A binder for this bacterial GRAM domain-containing protein faces a mixed surface: exposed hydrophobic side chains lie among polar and charged groups, which are costly to strip of water unless they find new partners. All structures and changes in binding described here come from computation, not experiment.

Target sequence: MKHEMLPDEKVIDTWTILYETPKGGKYNGKLTVTSKRLLYDAKFDVSSKGLIEEALFIKWGSEDFVVIPKDRIKEVEVAKSFFSKKVVLTLDNGSKHTFNYGMLNIDPVANAIMKK

Starting minibinder: DDDFLKSLSKEELKKLIRAAKKIRKYLLKKIYYLRRLKDDDDDDDDDTKKEIDKIIAIHLQFSSIIDDLISEYKRQQ

A model of the two together, with the target as the first chain:
């Protein structure tokens, strides 16, 4: 990822994590959380249908960074089940963005998102 | 093919869900095992970190596949 840092912006941490868009898209990629933003670099599109036989729906969004400024985040909700550890972000426009860490511990991700 | 999941019987979906969950659980164990090995090291092995990231990505792909299989199983009920 070659995303330019803002003035006084510092990287906090980076994770390989699923991103679920407000429109139902799913991506497997890399989330970088900084002091000011979330930067998501989608490695490939993980289609919601027939994925075992339908790898042809995998899309590289090489120019498709998702940039979420922290000051646009109105609510951070941690949702944990045994099989799915997620953080759900509600932005000021009402859209919901989900980062799903599968069965791994989501707490460090959620803490980094909330850290300034 | 989007229609592939819809072409499966409930019994076939159940078997695939069970198999995929077993694979995901194995991948999770491997992630934690490799993380323990990395923590005992001087961190002079970048290949271990890269391997862990690859296995995390595969485990996440199985998580997504399992969600789709479960959604179709519920739709058929």
């Amino acid at each position: 990822m070659k995303h330019e840092m803002l003035p006084d912006e510092k990287v906090i941490d980076t994770w390989t994590i699923l991103y679920e868009t407000p429109k139902g898209g799913k991506y497997n990629g890399k989330l970088t959380v900084t002091s000011k933003r979330l930067l998501y670099d989608a490695k490939f599109d993980v289609s919601s249908k027939g994925l075992i036989e339908e790898a042809l729906f995998i899309k590289w969004g090489s120019e498709d960074f998702v940039v979420i400024p922290k000051d646009r985040i109105k609510e951070v909700e941690v949702a944990k089940s045994f099989f799915s550890k997620k953080v759900v972000l509600t932005l000021d426009n009402g859209s919901k963005h989900t980062f799903n860490y599968g069965m791994l511990n989501i707490d460090p991700v959620a803490n980094a998102i909330m850290k300034k | 093919d989007d229609d592939f999941l819809k072409s499966l019987s409930k019994e076939e979906l159940k078997k695939l869900i069970r198999a995929a969950k077993k694979i995901r659980k194995y991948l999770l164990k491997k992630i934690y095992y490799l993380r323990r090995l990395k923590d005992d090291d001087d961190d002079d092995d970048d290949d271990t970190k890269k391997e862990i990231d690859k296995i995390i990505a595969i485990h996440l792909q199985f998580s997504s596949i399992i969600d789709d299989l479960i959604s179709e199983y519920k739709r058929q009920q």

The 77-residue binder uses two helices. Helix 2 covers the target's loop residues Phe83, Met103 and Leu104, while helix 3 crosses the target strands bearing Thr16, Leu18, Lys26 and Asn28.

The first trial mutates leucine 60 to tyrosine, and predicted binding is weaker. On helix 3, the leucine rests against target Thr16, Ile17, Leu18 and Tyr101. The variant cannot be placed reliably, perhaps because the aromatic ring is too bulky.

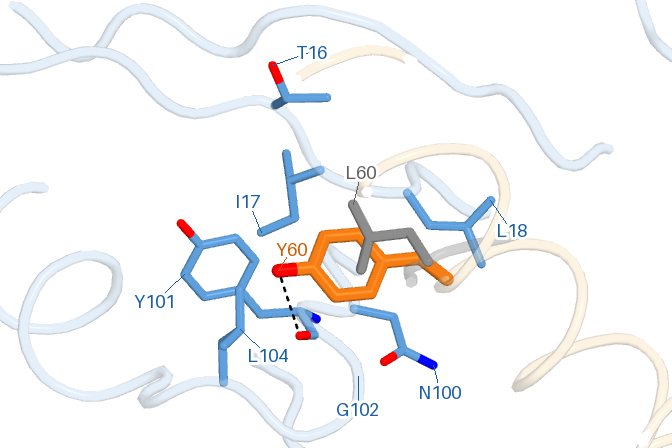
Leucine 60 (old side chain, gray) to tyrosine (new, orange), with target residues including Thr16, Leu18 and Tyr101 in blue. Throughout, dashed lines are the polar contacts of just the one model drawn; the discussion ignores those that don't recur across predictions.

Changing aspartate 2 to tryptophan and arginine 35 to valine comes out behind in the prediction. Binder Asp2 has no stable contact, but Arg35 on helix 2 hydrogen-bonds to target Tyr101. Valine cannot make that bond, which may explain why the pose becomes uncertain.

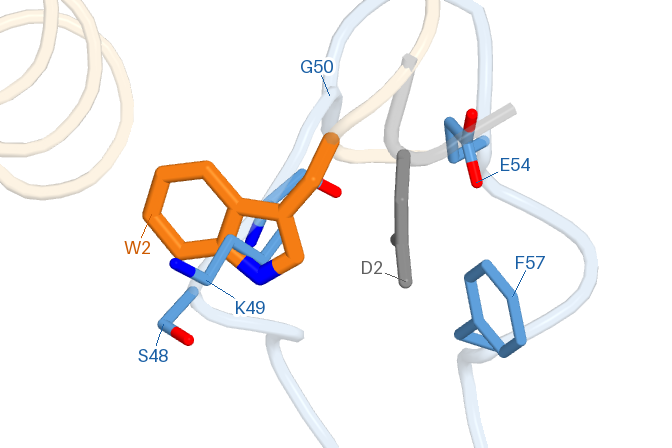
Aspartate 2 to tryptophan, overlaid on the earlier pose, near target Lys49, Gly50 and Phe57.

Isoleucine 56 to methionine, with leucine 60 to methionine, is predicted to be severely damaging. Binder Ile56 lies against target Thr16 and Leu104, one helical turn from position 60. No dependable pose remains, possibly because flexible chains fit less well than branched ones.

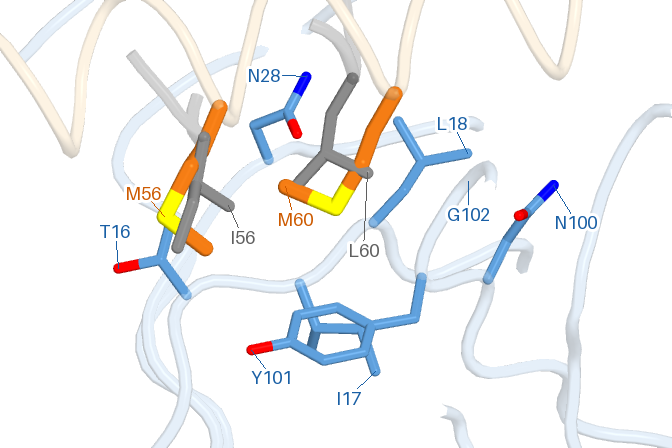
Isoleucine 56 and leucine 60 to methionine, beside target Thr16, Leu18 and Tyr101.

The next trial pairs phenylalanine 4 to methionine with isoleucine 56 to histidine, and is far inferior by the score. The binder's placement is unresolved. Its Phe4, on helix 1, has no lasting target contact, so the likelier cause is a polar ring replacing hydrocarbon beside target Leu104.

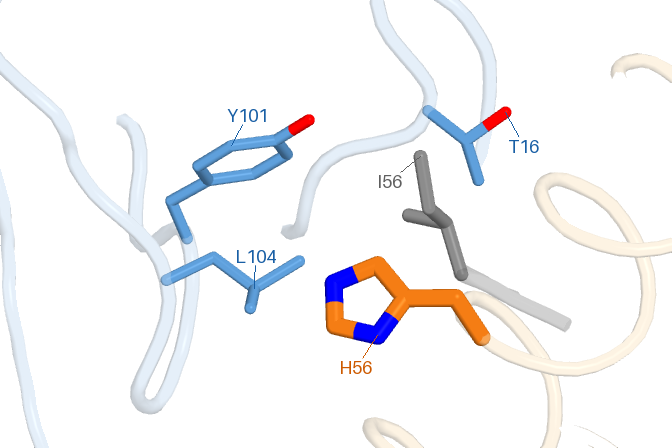
Isoleucine 56 to histidine, with target Thr16, Tyr101 and Leu104.

With isoleucine 31 to valine, tyrosine 32 to threonine and isoleucine 56 to alanine, predicted binding is much weaker. All three original side chains touch target Leu104. Shrinking them together presumably uncovers it, and the model settles on no clear arrangement.

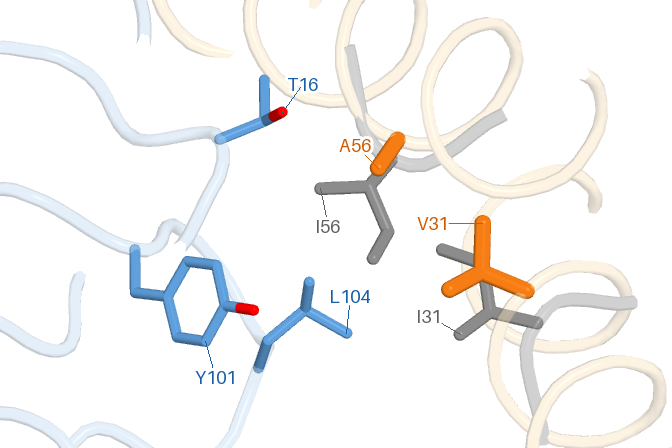
Isoleucine 56 to alanine and isoleucine 31 to valine, near target Thr16, Tyr101 and Leu104.

Aspartate 1 to histidine, with arginine 24 to glutamine, comes out ahead in the prediction and replaces the starting design as the current lead. Position 1 loses a glancing contact with target Gly50, while position 24 on helix 2 keeps target Met103 but releases Phe83. The binder shifts, bringing its Lys21 onto target Phe83 and its Leu60 onto target Asn28; this reseating may supply the gain.

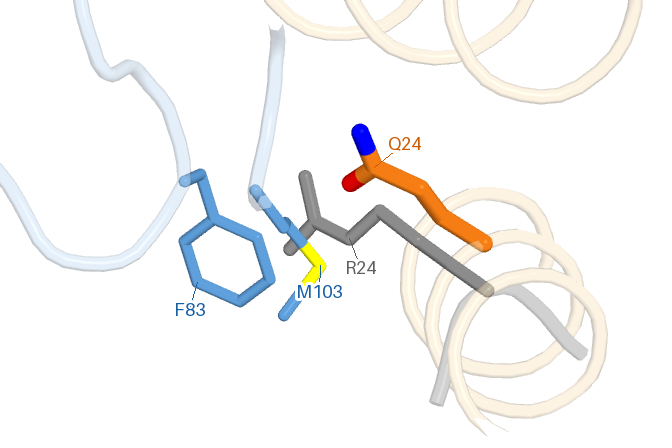
Arginine 24 to glutamine, with target Phe83 and Met103.

Mutating histidine 1 to serine and aspartate 67 to glutamate is predicted to be advantageous, and both are kept. Position 1 stays free of steady contacts. On helix 3, Glu67 still lies near the like charge of target Glu20, but now forms salt bridges with target Lys26 and Lys86 and hydrogen bonds with Ser84 and Asn100. The reach of one extra methylene appears to outweigh a lost bond between binder Gln61 and target Asn28.

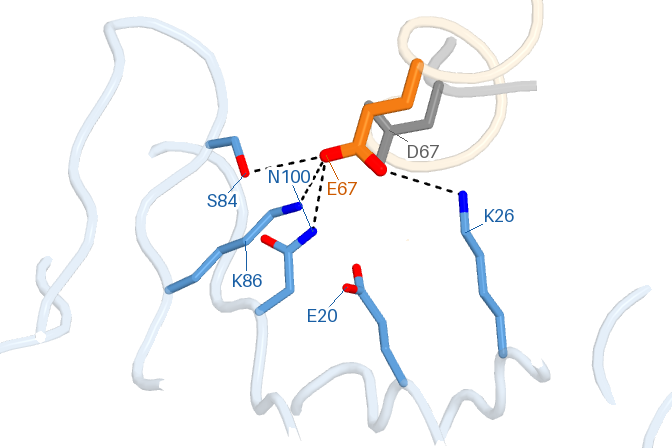
Aspartate 67 to glutamate, among target Glu20, Lys26, Ser84, Lys86 and Asn100.

Alanine 57 to aspartate falls far behind the current lead in the prediction. This helix 3 residue retains its backbone hydrogen bond to target Asn28 and adds another, but loses its packing against target Phe44. The new bond probably cannot repay the cost of partly burying a charge.

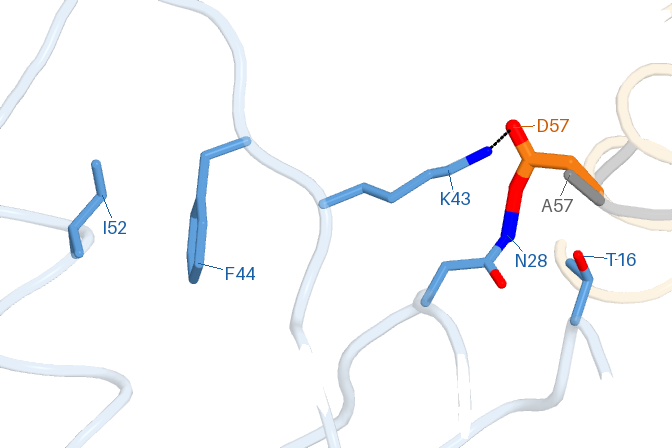
Alanine 57 to aspartate, near target Asn28, Lys43 and Phe44.

Tyrosine 32 to phenylalanine, with lysine 54 to glutamine, is predicted to be tolerated, without displacing the current lead. Either ring at position 32 meets target Leu104, suggesting that the hydroxyl is dispensable. Neither residue at 54 engages the target steadily here.

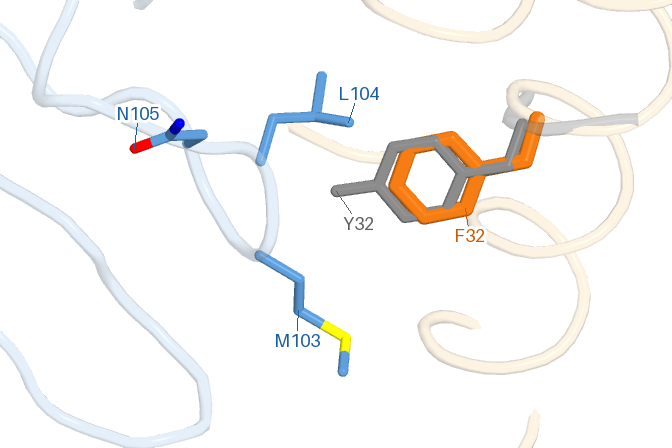
Tyrosine 32 to phenylalanine, beside target Met103, Leu104 and Asn105.

After isoleucine 58 to threonine and glutamate 67 to arginine, predicted binding is far weaker. Binder Ile58 has no stable partner, whereas Glu67 pairs with target Lys26 and Lys86. Reversing that charge probably turns attraction into repulsion, and no trustworthy pose emerges.

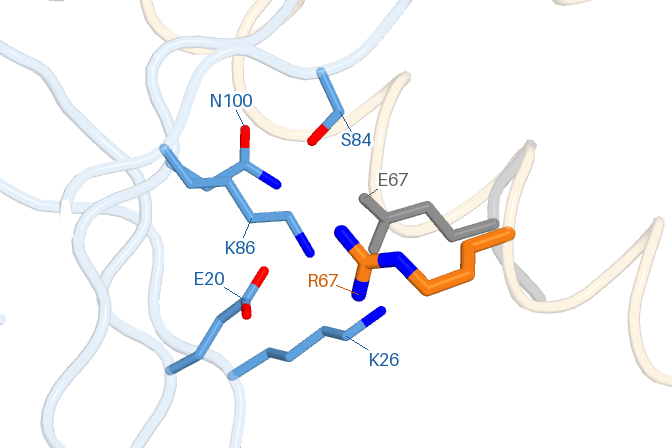
Glutamate 67 to arginine, overlaid on the earlier pose, near target Glu20, Lys26 and Lys86.

A trial of alanine 57 to valine and glutamine 61 to asparagine is about level by the score and is not carried forward. Valine preserves the backbone bond to target Asn28 and the contact with Phe44, so a somewhat larger nonpolar group seems acceptable. Binder Asn61 hydrogen-bonds to target Asn28, which glutamine only grazes, without evident net benefit.

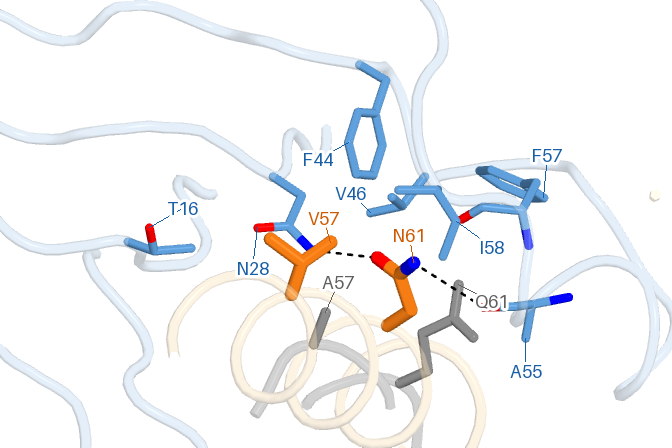
Glutamine 61 to asparagine and alanine 57 to valine, near target Asn28, Phe44 and Val46.

Together, arginine 35 to alanine, serine 63 to lysine and serine 64 to arginine are predicted to be highly damaging. They remove the side chains that hydrogen-bond to target Tyr101 and Lys26, and leave the pose in doubt. Long cations near the target's lysines may also contribute, but these effects cannot be separated.

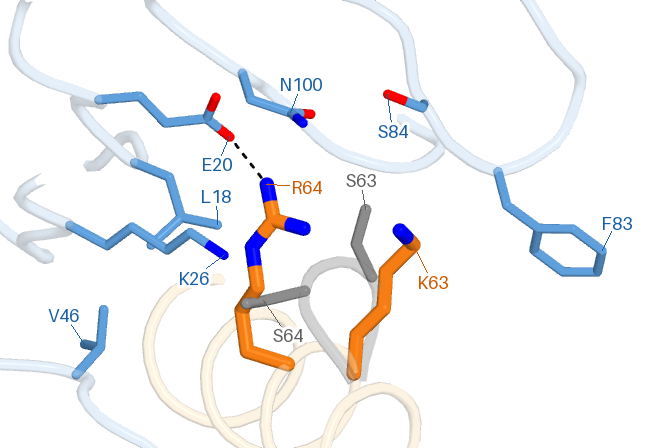
Serine 64 to arginine and serine 63 to lysine, near target Leu18, Lys26 and Phe83.

Glutamine 24 to methionine, leucine 28 to isoleucine and leucine 60 to glycine leave predicted binding essentially unchanged, and the current lead stands. Glycine surrenders nearly all of the leucine's packing, while binder Ile28 still meets target Met103 and Leu104. Compensation may come from binder Met24 reaching target Phe83, and from new hydrogen bonds linking binder Asp53 to target Thr16 and binder His59 to the backbone of target Tyr101.

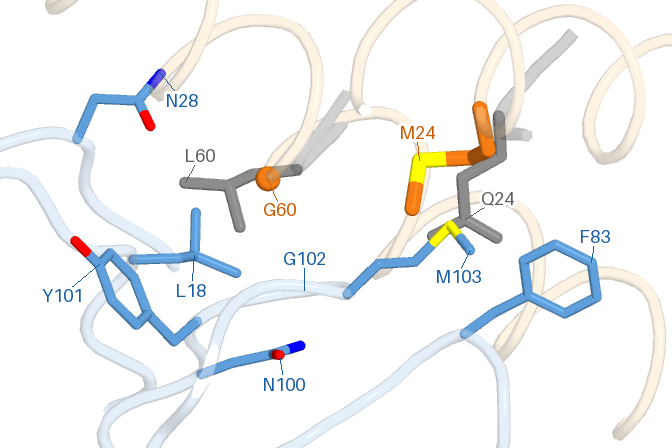
Leucine 60 to glycine and glutamine 24 to methionine, with target Leu18, Phe83, Tyr101 and Met103.

Aspartate 53 to serine is inferior by the score. Its salt bridge from helix 3 to target Lys30 becomes a hydrogen bond, suggesting that the charge matters. Elsewhere, binder Ile66 gains contact with target Phe83, but binder Lys25 and Glu67 lose target Met103 and Asn100, respectively.

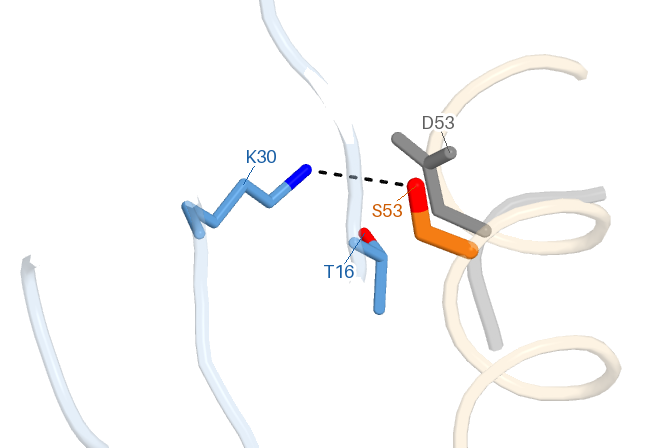
Aspartate 53 to serine, with target Thr16 and Lys30.

With serine 63 to threonine, predicted binding is stronger, and this becomes the current lead. Serine only brushes target Phe83 and Gly102; threonine sits against Leu18 and Gly102, its added methyl plausibly filling a small gap beneath helix 3. Among other adjustments, binder Gln24 takes over from Lys21 against target Phe83 and hydrogen-bonds to its backbone.

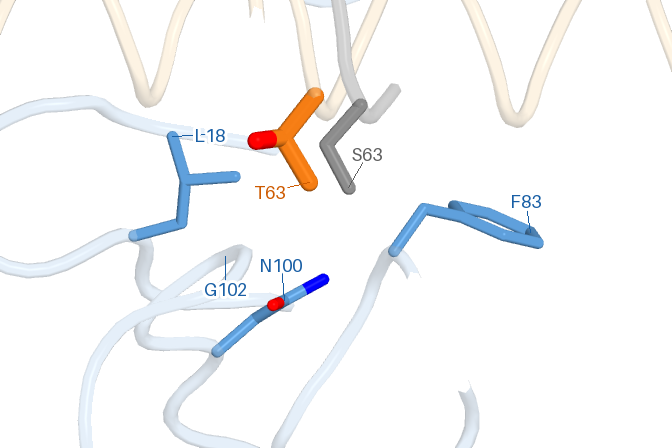
Serine 63 to threonine, among target Leu18, Phe83, Asn100 and Gly102.

Combining leucine 28 to tyrosine, tyrosine 32 to methionine and leucine 37 to glutamine is superior by the score, and all three helix 2 mutations are retained. Binder Tyr28 keeps the contacts with target Met103 and Leu104, while binder Met32 scarcely reaches Leu104 and position 37 still has no steady partner. Binder Lys25 regains target Met103, and binder His59 moves its packing from Met103 to Leu104. The broader ring may cover this loop better, although no trial isolates it.

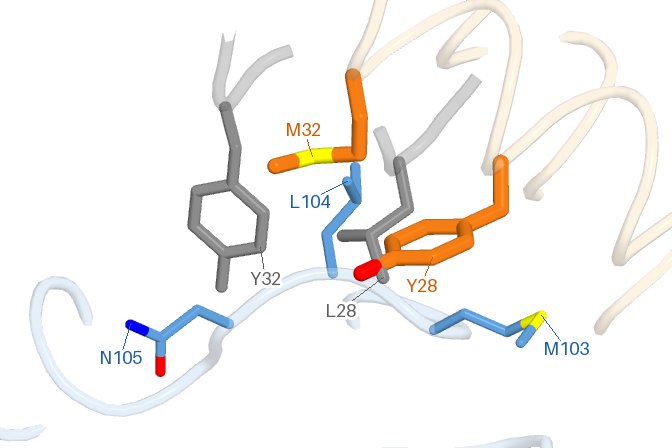
Leucine 28 to tyrosine and tyrosine 32 to methionine, beside target Met103, Leu104 and Asn105.

This design is the best overall, far ahead of the start in the prediction and with a confidently modelled interface. It carries Ser1, Gln24, Tyr28, Met32, Gln37, Thr63 and Glu67.

Final sequence: SDDFLKSLSKEELKKLIRAAKKIQKYLYKKIMYLRRQKDDDDDDDDDTKKEIDKIIAIHLQFTSIIEDLISEYKRQQ

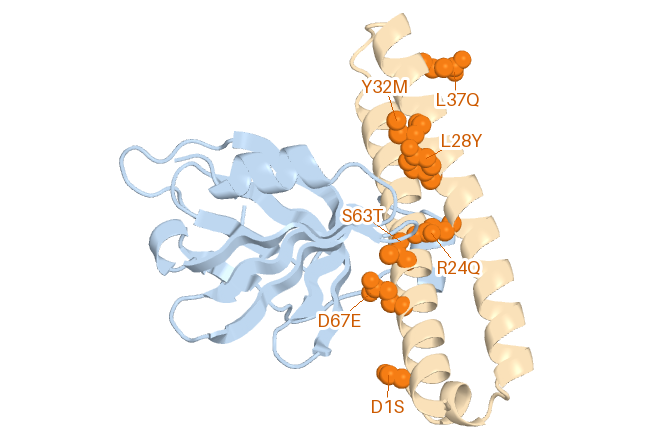
The whole final complex, with the target pale blue, the binder pale orange and side chains that differ from the start as orange spheres.

The predictions favor a binder that covers the target's Met103 and Leu104 with aromatic or branched hydrophobic side chains at positions 28, 31 and 56, supported by its own His59, with Gln24 against target Phe83. Over the strands, they favor a small nonpolar residue at 57 and threonine at 63. Leucine suits position 60, although glycine is tolerated alongside other mutations. Around this core, they favor binder Glu67 reaching target Lys26 and Lys86, binder Asp53 pairing with target Lys30, and probably binder Arg35 bonding to target Tyr101. They disfavor tyrosine at 60, aspartate at 57 and serine at 53. On the less direct evidence of combined mutations, they also argue against replacing binder Ile56 or placing positive charges at 63, 64 and 67.